# An antibody Fv against BssR

BssR is a biofilm regulator from *Shigella flexneri*. The site considered here was a helical surface bearing both hydrophobic and charged side chains.

Target sequence: MFVDRQRIDLLNRLIDARVDLAAYVQLRKAKGYMSVSESNHLRDNFFKLNRELHDKSLRLNLHLDQEEWSALHHAEEALATAAVCLMSGHHDCPTVITVNADKLENCLMSLTLSIQSLQKHAMLEKA

Starting Fv: VH: QVQLQESGPGLVKPSETLSLTCTVSGFSYDLVVFHWVRQAPGKGLEWLGVIDTDGTTYYNTPFTSRLTISVDTSKNQFSLKLSSVTAADTAVYYCARNDDDTIEHWGQGTLVTVSS VL: EIVLTQSPDFQSVTPKEKVTITCRASQSVSDDLHWYQQKPDQSPKLLIKHASKLESGIPSRFSGSGSGTDFTLTINSLEAEDAATYYCQQYKDLPFTFGQGTKLEIK

A model of the two together, with the target as the first chain:
């Protein structure tokens, strides 16, 4: 059914976002600062995915149960919070930014919890 | 079907490191999240932190300097280390698996006493 | 962090009575609040998730209500086996937190 394909595609995009956020956080903790260009690129991707998750027609088409709605809502909030964090840091010069690593780690774990829940429901549908 | 079992020494001396292992059986998924929660005798539940199977962690604020949670997926185990313990760390320690935004599959708990 | 305050801390109850336990959050948790039951020498057991959804296998005499900051667990006609300590837990934001607990005893 095409609803299952949309759900799987959404899950894969959330997993990709988690991977990108984890890599960013790892480098931020190691270096202490990051490129504004790459931070803005990641922010833009997170805002785009956040807007798709907020789309009312997508939510209606997926026919989500309460646990799936909760998981997507938490992912939506985590992506928005991370995106704001990626542009809200301190600049020692115009090309670098020092973002709040602890806030990004919170967002990363929140996104991870959302993905775990959605993976469980995808596995149940295959059975 | 999911079963968790805590193990480790029941007695730890002050200033030493408390070390516990949780062994998980039943299911194996690519990305799974586990919690540690403790309960001092006669007291309420205190959330300590989480880890996923990729090793990503988040710790409760009072424990960020003393707590280390780690995972060994080849053994289906995750571990807790709490350094510089005092009598205040005497508690029953639970491991649990996250399920649908809940702390649902709990181990039986293991009592750790900190005493000189 | 989000503080959860339960009321009462302790209640001694006659069987068959209706019991009400409240949980107040220091800030909105929407419906991301769960209720656990813990009997002596046992691990906590999930009763209600997302404020009002009864977990599979839990007797229908248990119910939950509320959203935002004010939540209620209700036991409709208490049974002797319901003597336990009850905890609310929020899942809205890390770090996750529990209420201080409400101990129910049978008269």
């Amino acid at each position: 059914m095409f609803v299952d394909r949309q759900r799987i595609d959404l899950l894969n995009r959330l997993i990709d976002a988690r991977v990108d956020l984890a890599a960013y956080v790892q480098l931020r903790k190691a270096k202490g600062y990051m490129s504004v260009s790459e931070s803005n690129h990641l922010r833009d991707n997170f805002f785009k995915l956040n807007r798709e998750l907020h789309d009312k027609s997508l939510r209606l088409n997926l026919h989500l149960d309460q646990e799936e709605w909760s998981a997507l809502h938490h992912a939506e909030e985590a992506l928005a919070t991370a995106a704001v964090c990626l542009m809200s840091g301190h600049h020692d010069c115009p090309t670098v930014i020092t973002v709040n690593a602890d806030k990004l780690e919170n967002c990363l774990m929140s996104l991870t919890l959302s993905i775990q829940s959605l993976q469980k429901h995808a596995m149940l549908e295959k059975a | 079907q999911v079963q968790l079992q805590e193990s480790g020494p029941g007695l730890v001396k002050p200033s030493e490191t408390l070390s516990l292992t949780c062994t998980v059986s039943g299911f194996s998924y690519d990305l799974v999240v586990f919690h540690w929660v403790r309960q001092a005798p006669g007291k309420g539940l205190e959330w300590l932190g989480v880890i996923d199977t990729d090793g990503t962690t988040y710790y409760n604020t009072p424990f960020t300097s003393r707590l280390t949670i780690s995972v060994d997926t080849s053994k289906n185990q995750f571990s807790l280390k709490l350094s510089s313990v005092t009598a205040a760390d005497t508690a029953v320690y639970y491991c649990a698996r996250n399920d649908d935004d809940t702390i649902e599959h709990w181990g039986q708990g293991t009592l750790v006493t900190v005493s000189s | 962090e989000i503080v959860l305050t339960q009321s009462p801390d302790f209640q001694s109850v006659t069987p068959k009575e209706k019991v009400t336990i409240t949980c107040r959050a220091s800030q909105s948790v929407s419906d991301d609040l769960h209720w656990y039951q813990q009997k002596p020498d046992q691990s906590p057991k999930l009763l209600i998730k997302h404020a009002s959804k009864l977990e599979s296998g839990i007797p229908s005499r248990f119910s939950g209500s509320g959203s935002g900051t004010d939540f209620t667990l209700t036991i409709n006609s208490l049974e002797a086996e319901d003597a336990a300590t009850y905890y609310c837990q929020q899942y809205k934001d890390l770090p996750f937190t529990f209420g201080q607990g409400t101990k129910l005893e049978i008269k």

All structures and outcomes below were computed, and none was measured. Numbering runs sequentially along each chain and follows no antibody scheme. Antibody residues are marked VH or VL; unmarked numbered residues belong to BssR. Each design added one mutation to the template, meaning the best design so far.

## The CDR loops across the helical face

VH V33Q was predicted to bind more loosely than the template. In CDR-H1, the valine had rested against Leu113 and Gln116. With glutamine, the complex could not be modelled reliably, so no new contacts could be assigned. A longer, polar side chain may have suited this partly hydrophobic spot poorly.

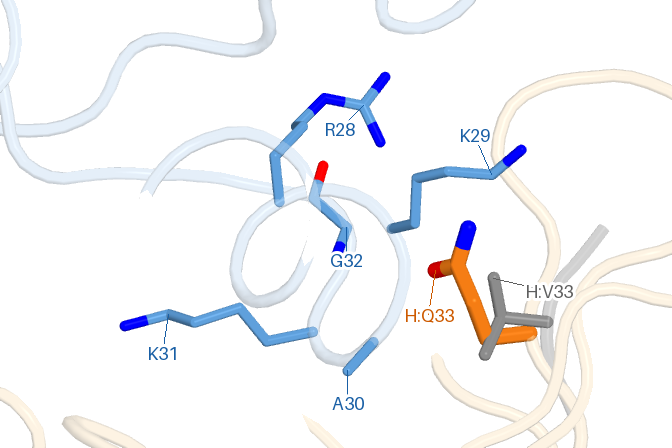
VH V33Q, with the old binder laid onto the new pose, showing the old side chain in gray, the new in orange and BssR Arg28 through Gly32 in blue. Throughout, dashed lines are the polar contacts of just the one model drawn; the text follows the consensus of the predictions, so the two can differ.

Introducing VH D100K was predicted to lower binding. This CDR-H3 aspartate had lain near the like-charged Glu67, which might have made lysine attractive, but it had also touched Lys120 and hydrogen-bonded to Ser117 and His121. The mutant's placement was uncertain. Losing those bonds and bringing positive charge near Lys120 may have outweighed any relief.

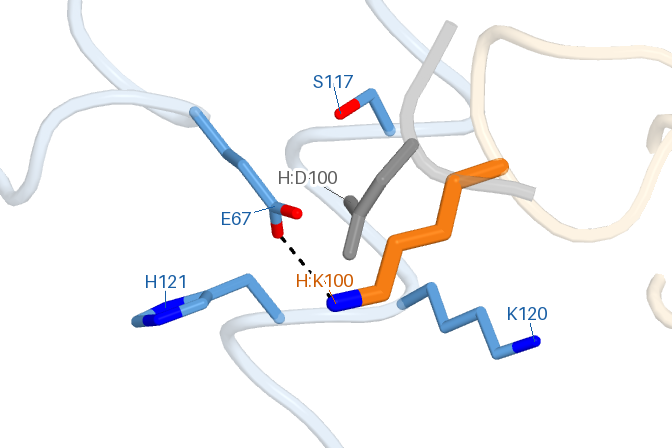
VH D100K with BssR Glu67, Ser117, Lys120 and His121.

Relative to the template, VH L31Y was predicted to bind worse. The CDR-H1 leucine had nestled among Arg18, Thr112 and Ile115. Tyrosine gave no dependable binding geometry, perhaps because a broad, rigid ring could not reproduce the fit of a branched aliphatic group.

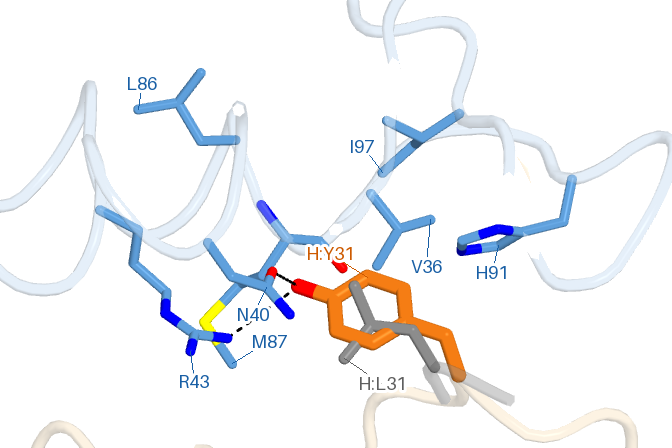
VH L31Y, with the old binder laid onto the new pose, beside BssR residues including Val36, Asn40, Arg43 and Met87.

For VL D32Q, the prediction was that binding went down. The CDR-L1 aspartate had hydrogen-bonded to His74, whereas the mutant had no trustworthy model. Glutamine can also form hydrogen bonds, but its extra length and lack of charge may have made it a poorer partner.

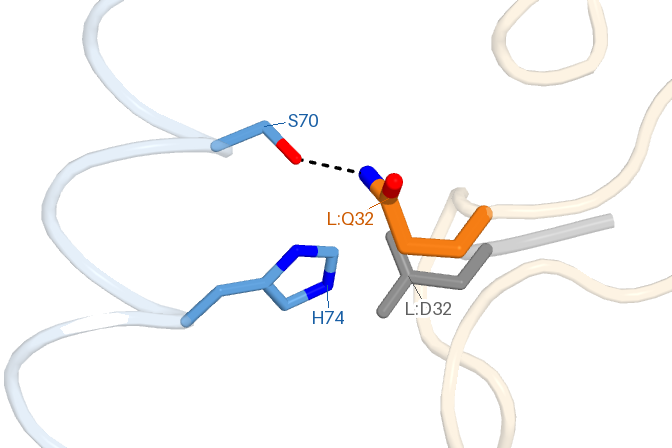
VL D32Q with BssR Ser70 and His74.

The VH V50L mutation seemed to hurt predicted binding. The CDR-H2 valine had lain against Met109, and with leucine the Fv found no well-defined position. Both residues are hydrophobic, so size or branching was the likelier problem.

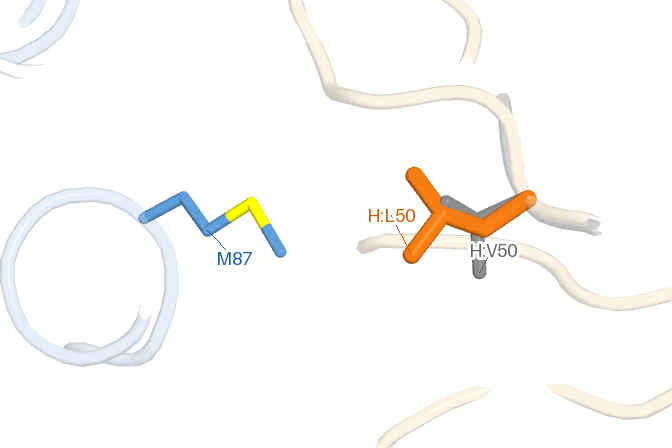
VH V50L, with the old binder laid onto the new pose, beside BssR Met87.

VH V33L was computed to be a looser binder than the template. Leucine preserved the hydrophobic character that valine had offered Leu113 and Gln116, yet the complex was again poorly determined. Together with the glutamine result, this suggested limited room. The starting Fv remained the template.

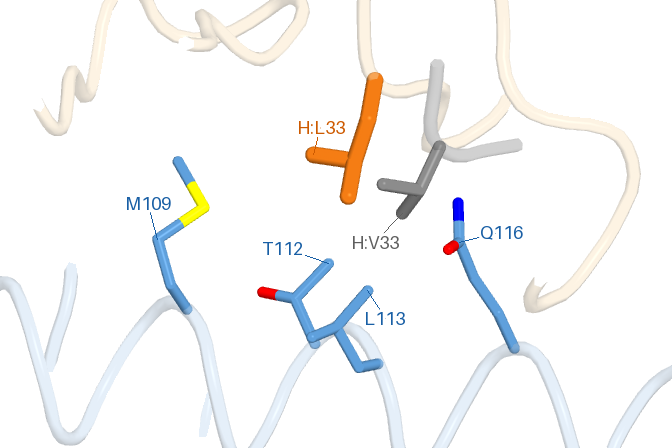
VH V33L with BssR Met109, Thr112, Leu113 and Gln116.

## CDR-H1 beside Gln116 and Gln119

Introducing VH V32D was predicted to raise binding greatly. Valine had only grazed Gln116, whereas aspartate formed a hydrogen bond to it, as suits a carboxylate near an amide. VH Tyr29 also gained contact with Gln116, and VH Leu31 made a backbone hydrogen bond with Gln119, suggesting that the whole loop sat better. This design became the template.

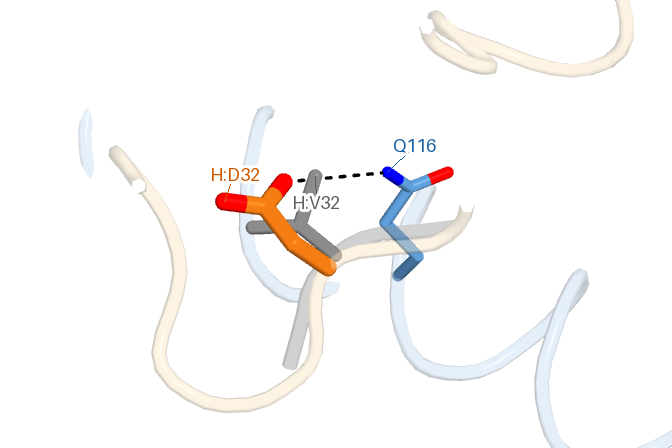
VH V32D with BssR Gln116.

Relative to this template, VH L31N was predicted to bind far worse. Asparagine hydrogen-bonded to Gln119 but gave up leucine's packing against Arg18, Thr112 and Ile115. VH Tyr29 also drew away from Gln116 and Lys120, and VH Asn98 from Leu113. New hydrogen bonds elsewhere, to Ser70 and Ser117, apparently could not replace the lost packing.

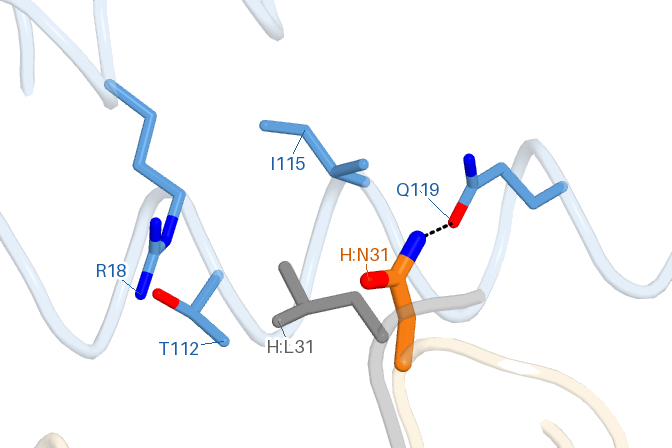
VH L31N with BssR Arg18, Thr112, Ile115 and Gln119.

For VH D32A, computed binding fell sharply. Alanine's side chain could not make aspartate's hydrogen bond to Gln116, and no reliable complex emerged. Since both alanine and valine fared worse, the benefit of aspartate probably came from its polar group and not merely from removing valine.

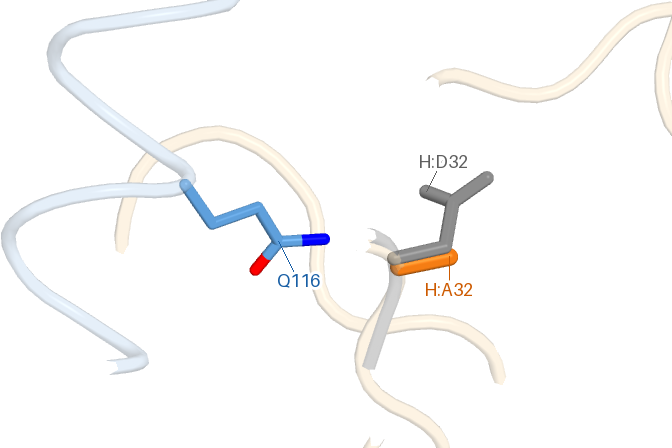
VH D32A with BssR Gln116.

The VH L31Q mutation seemed to hurt predicted binding badly. The leucine had fitted against Arg18, Thr112 and Ile115, while glutamine left the Fv's position unresolved. With tyrosine and asparagine also disfavored, this spot appeared to need both leucine's shape and its nonpolar character.

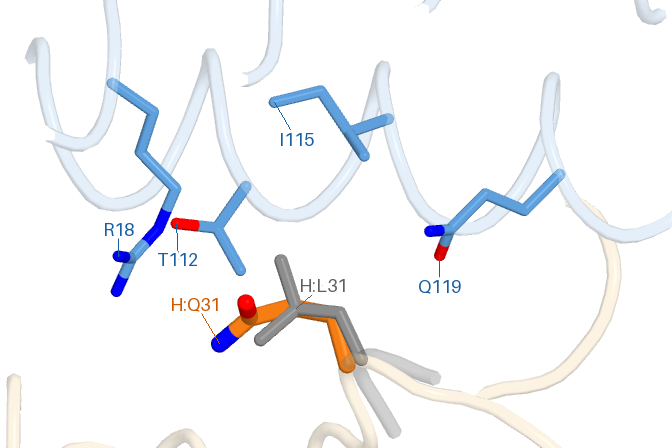
VH L31Q with BssR Arg18, Thr112, Ile115 and Gln119.

## CDR-L3 at Asn106 and CDR-H2 at Arg18

VL D93S was predicted to bind less tightly than the template. Aspartate had just brushed Asn106, and serine made no lasting contact. Across the interface, VH Tyr29 lost Gln116 and Lys120, and VH Leu31 lost Ile115, although contacts appeared with Glu67, Ser70 and Met123. The local contacts did not explain the result well.

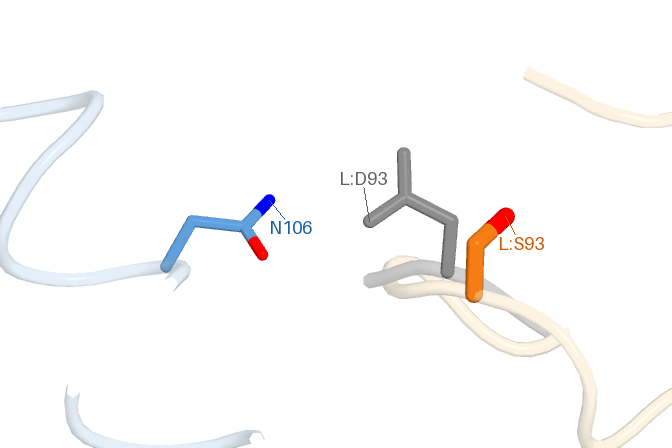
VL D93S with BssR Asn106.

Introducing VH D54T was predicted to raise binding. Aspartate had formed a salt bridge with Arg18; threonine both hydrogen-bonded to that arginine and packed against it. Because VH Asp52 already paired with Arg18, a second carboxylate may have offered less than a small neutral residue that costs less to desolvate. The template now carried VH V32D/D54T.

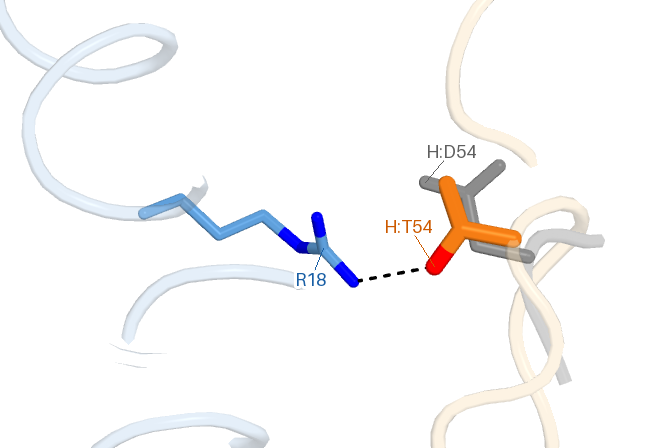
VH D54T with BssR Arg18.

## The VH loops along the C-terminal helical stretch

Relative to the template, VH Y29D was computed to bind about the same. The CDR-H1 tyrosine had leaned on Gln116, Lys120 and Met123, while aspartate held no persistent contact. VH Leu31 lost Thr112, but VH Asp30 reached Gln119 and VL Tyr91 reached His74. Either these gains compensated or the ring had contributed little. The mutation was not kept.

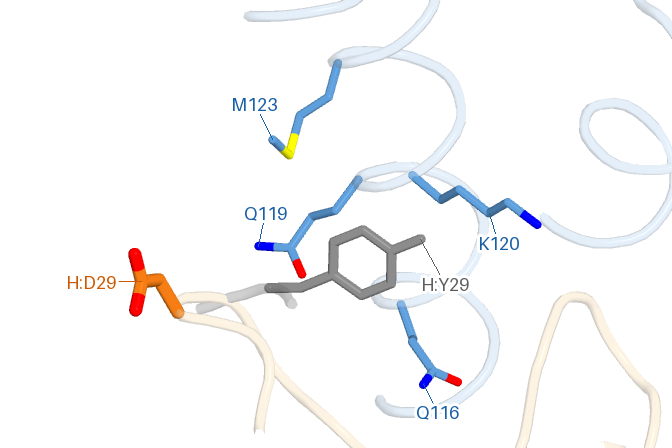
VH Y29D with BssR Gln116, Gln119, Lys120 and Met123.

For VH D101F, predicted binding went up. This CDR-H3 aspartate had hydrogen-bonded to Ser70, whereas phenylalanine lodged among Ala71, His74, Leu113, Ser114 and Ser117. The ring plausibly filled a hollow between helices. That apparently outweighed losing the hydrogen bonds from VH Leu31 to Gln119 and VH Asp32 to Gln116, and the packing of VH Asp100 against Lys120. The mutation joined the template.

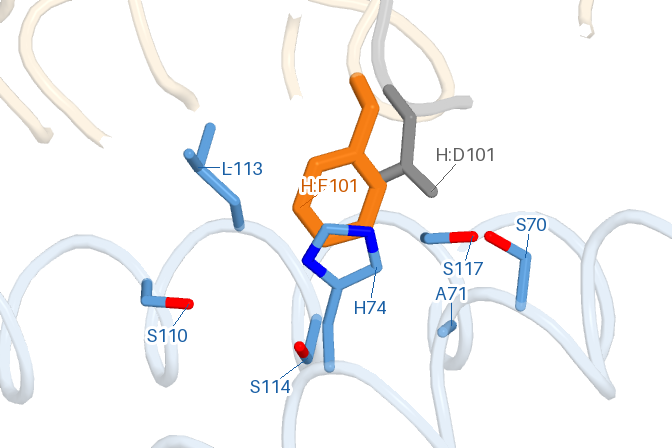
VH D101F with BssR Ser70, Ala71, His74, Ser110, Leu113, Ser114 and Ser117.

The VH Y58F mutation seemed to hurt predicted binding slightly. Without its hydroxyl, this CDR-H2 ring still met Asn106 and Met109 but no longer reached Glu105. VH Tyr29 lost Lys120, while VH Asp30 and VH Asp32 gained hydrogen bonds to Gln119 and Gln116, respectively. The hydroxyl appeared to add a little, and tyrosine was retained.

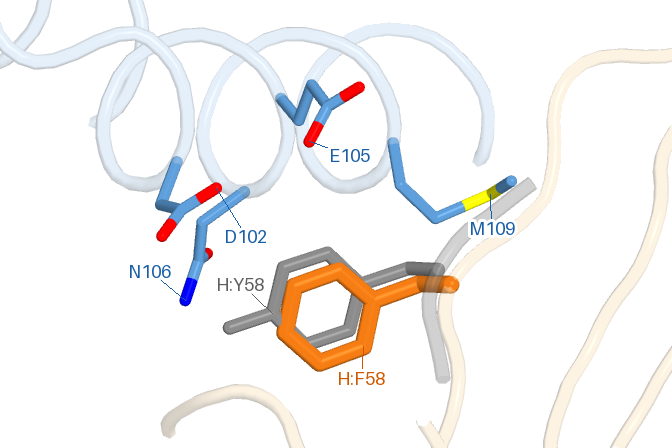
VH Y58F with BssR Asp102, Glu105, Asn106 and Met109.

## The whole interface

The best design carried VH V32D/D54T/D101F with VL unchanged. It was predicted to bind far better than the starting Fv, and its interface was modelled with confidence.

Final Fv: VH: QVQLQESGPGLVKPSETLSLTCTVSGFSYDLDVFHWVRQAPGKGLEWLGVIDTTGTTYYNTPFTSRLTISVDTSKNQFSLKLSSVTAADTAVYYCARNDDFTIEHWGQGTLVTVSS VL: EIVLTQSPDFQSVTPKEKVTITCRASQSVSDDLHWYQQKPDQSPKLLIKHASKLESGIPSRFSGSGSGTDFTLTINSLEAEDAATYYCQQYKDLPFTFGQGTKLEIK

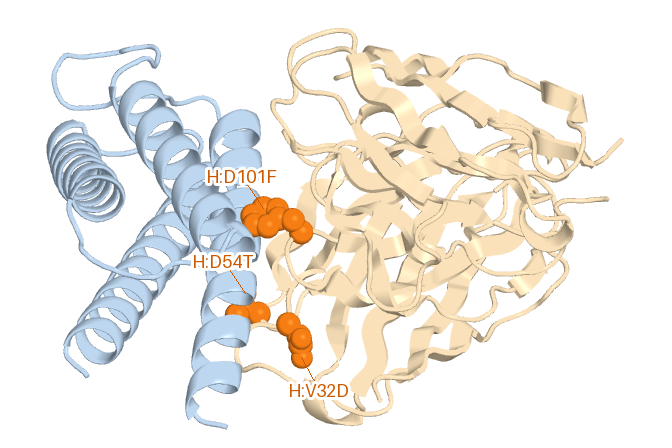
The final complex, with BssR in pale blue, the Fv in pale orange and the VH V32D/D54T/D101F side chains as orange spheres.

The predictions favored closely fitted hydrophobic contacts: VH Leu31 against Thr112 and Ile115, compact VH Val33 and VH Val50 against Leu113 and Met109, and aromatic VH Phe101 between His74 and Leu113. Tyrosine was marginally preferred to phenylalanine at VH 58, whereas the ring at VH 29 appeared dispensable.

Around this core, they favored aspartate at VH 32, although its bond to Gln116 was absent from the final model, and threonine at VH 54 beside the salt bridge from VH Asp52 to Arg18. Aspartate also outperformed the replacements tried at VH 100, VL 32 and VL 93. Salt bridges from VH Asp99 to Lys120, VL Lys53 to Glu67 and VL Lys92 to Glu77 were present but untested. The changes to avoid, by these predictions, were longer side chains at VH 33 or VH 50, amides or tyrosine at VH 31, small nonpolar residues at VH 32, and charge reversal at VH 100.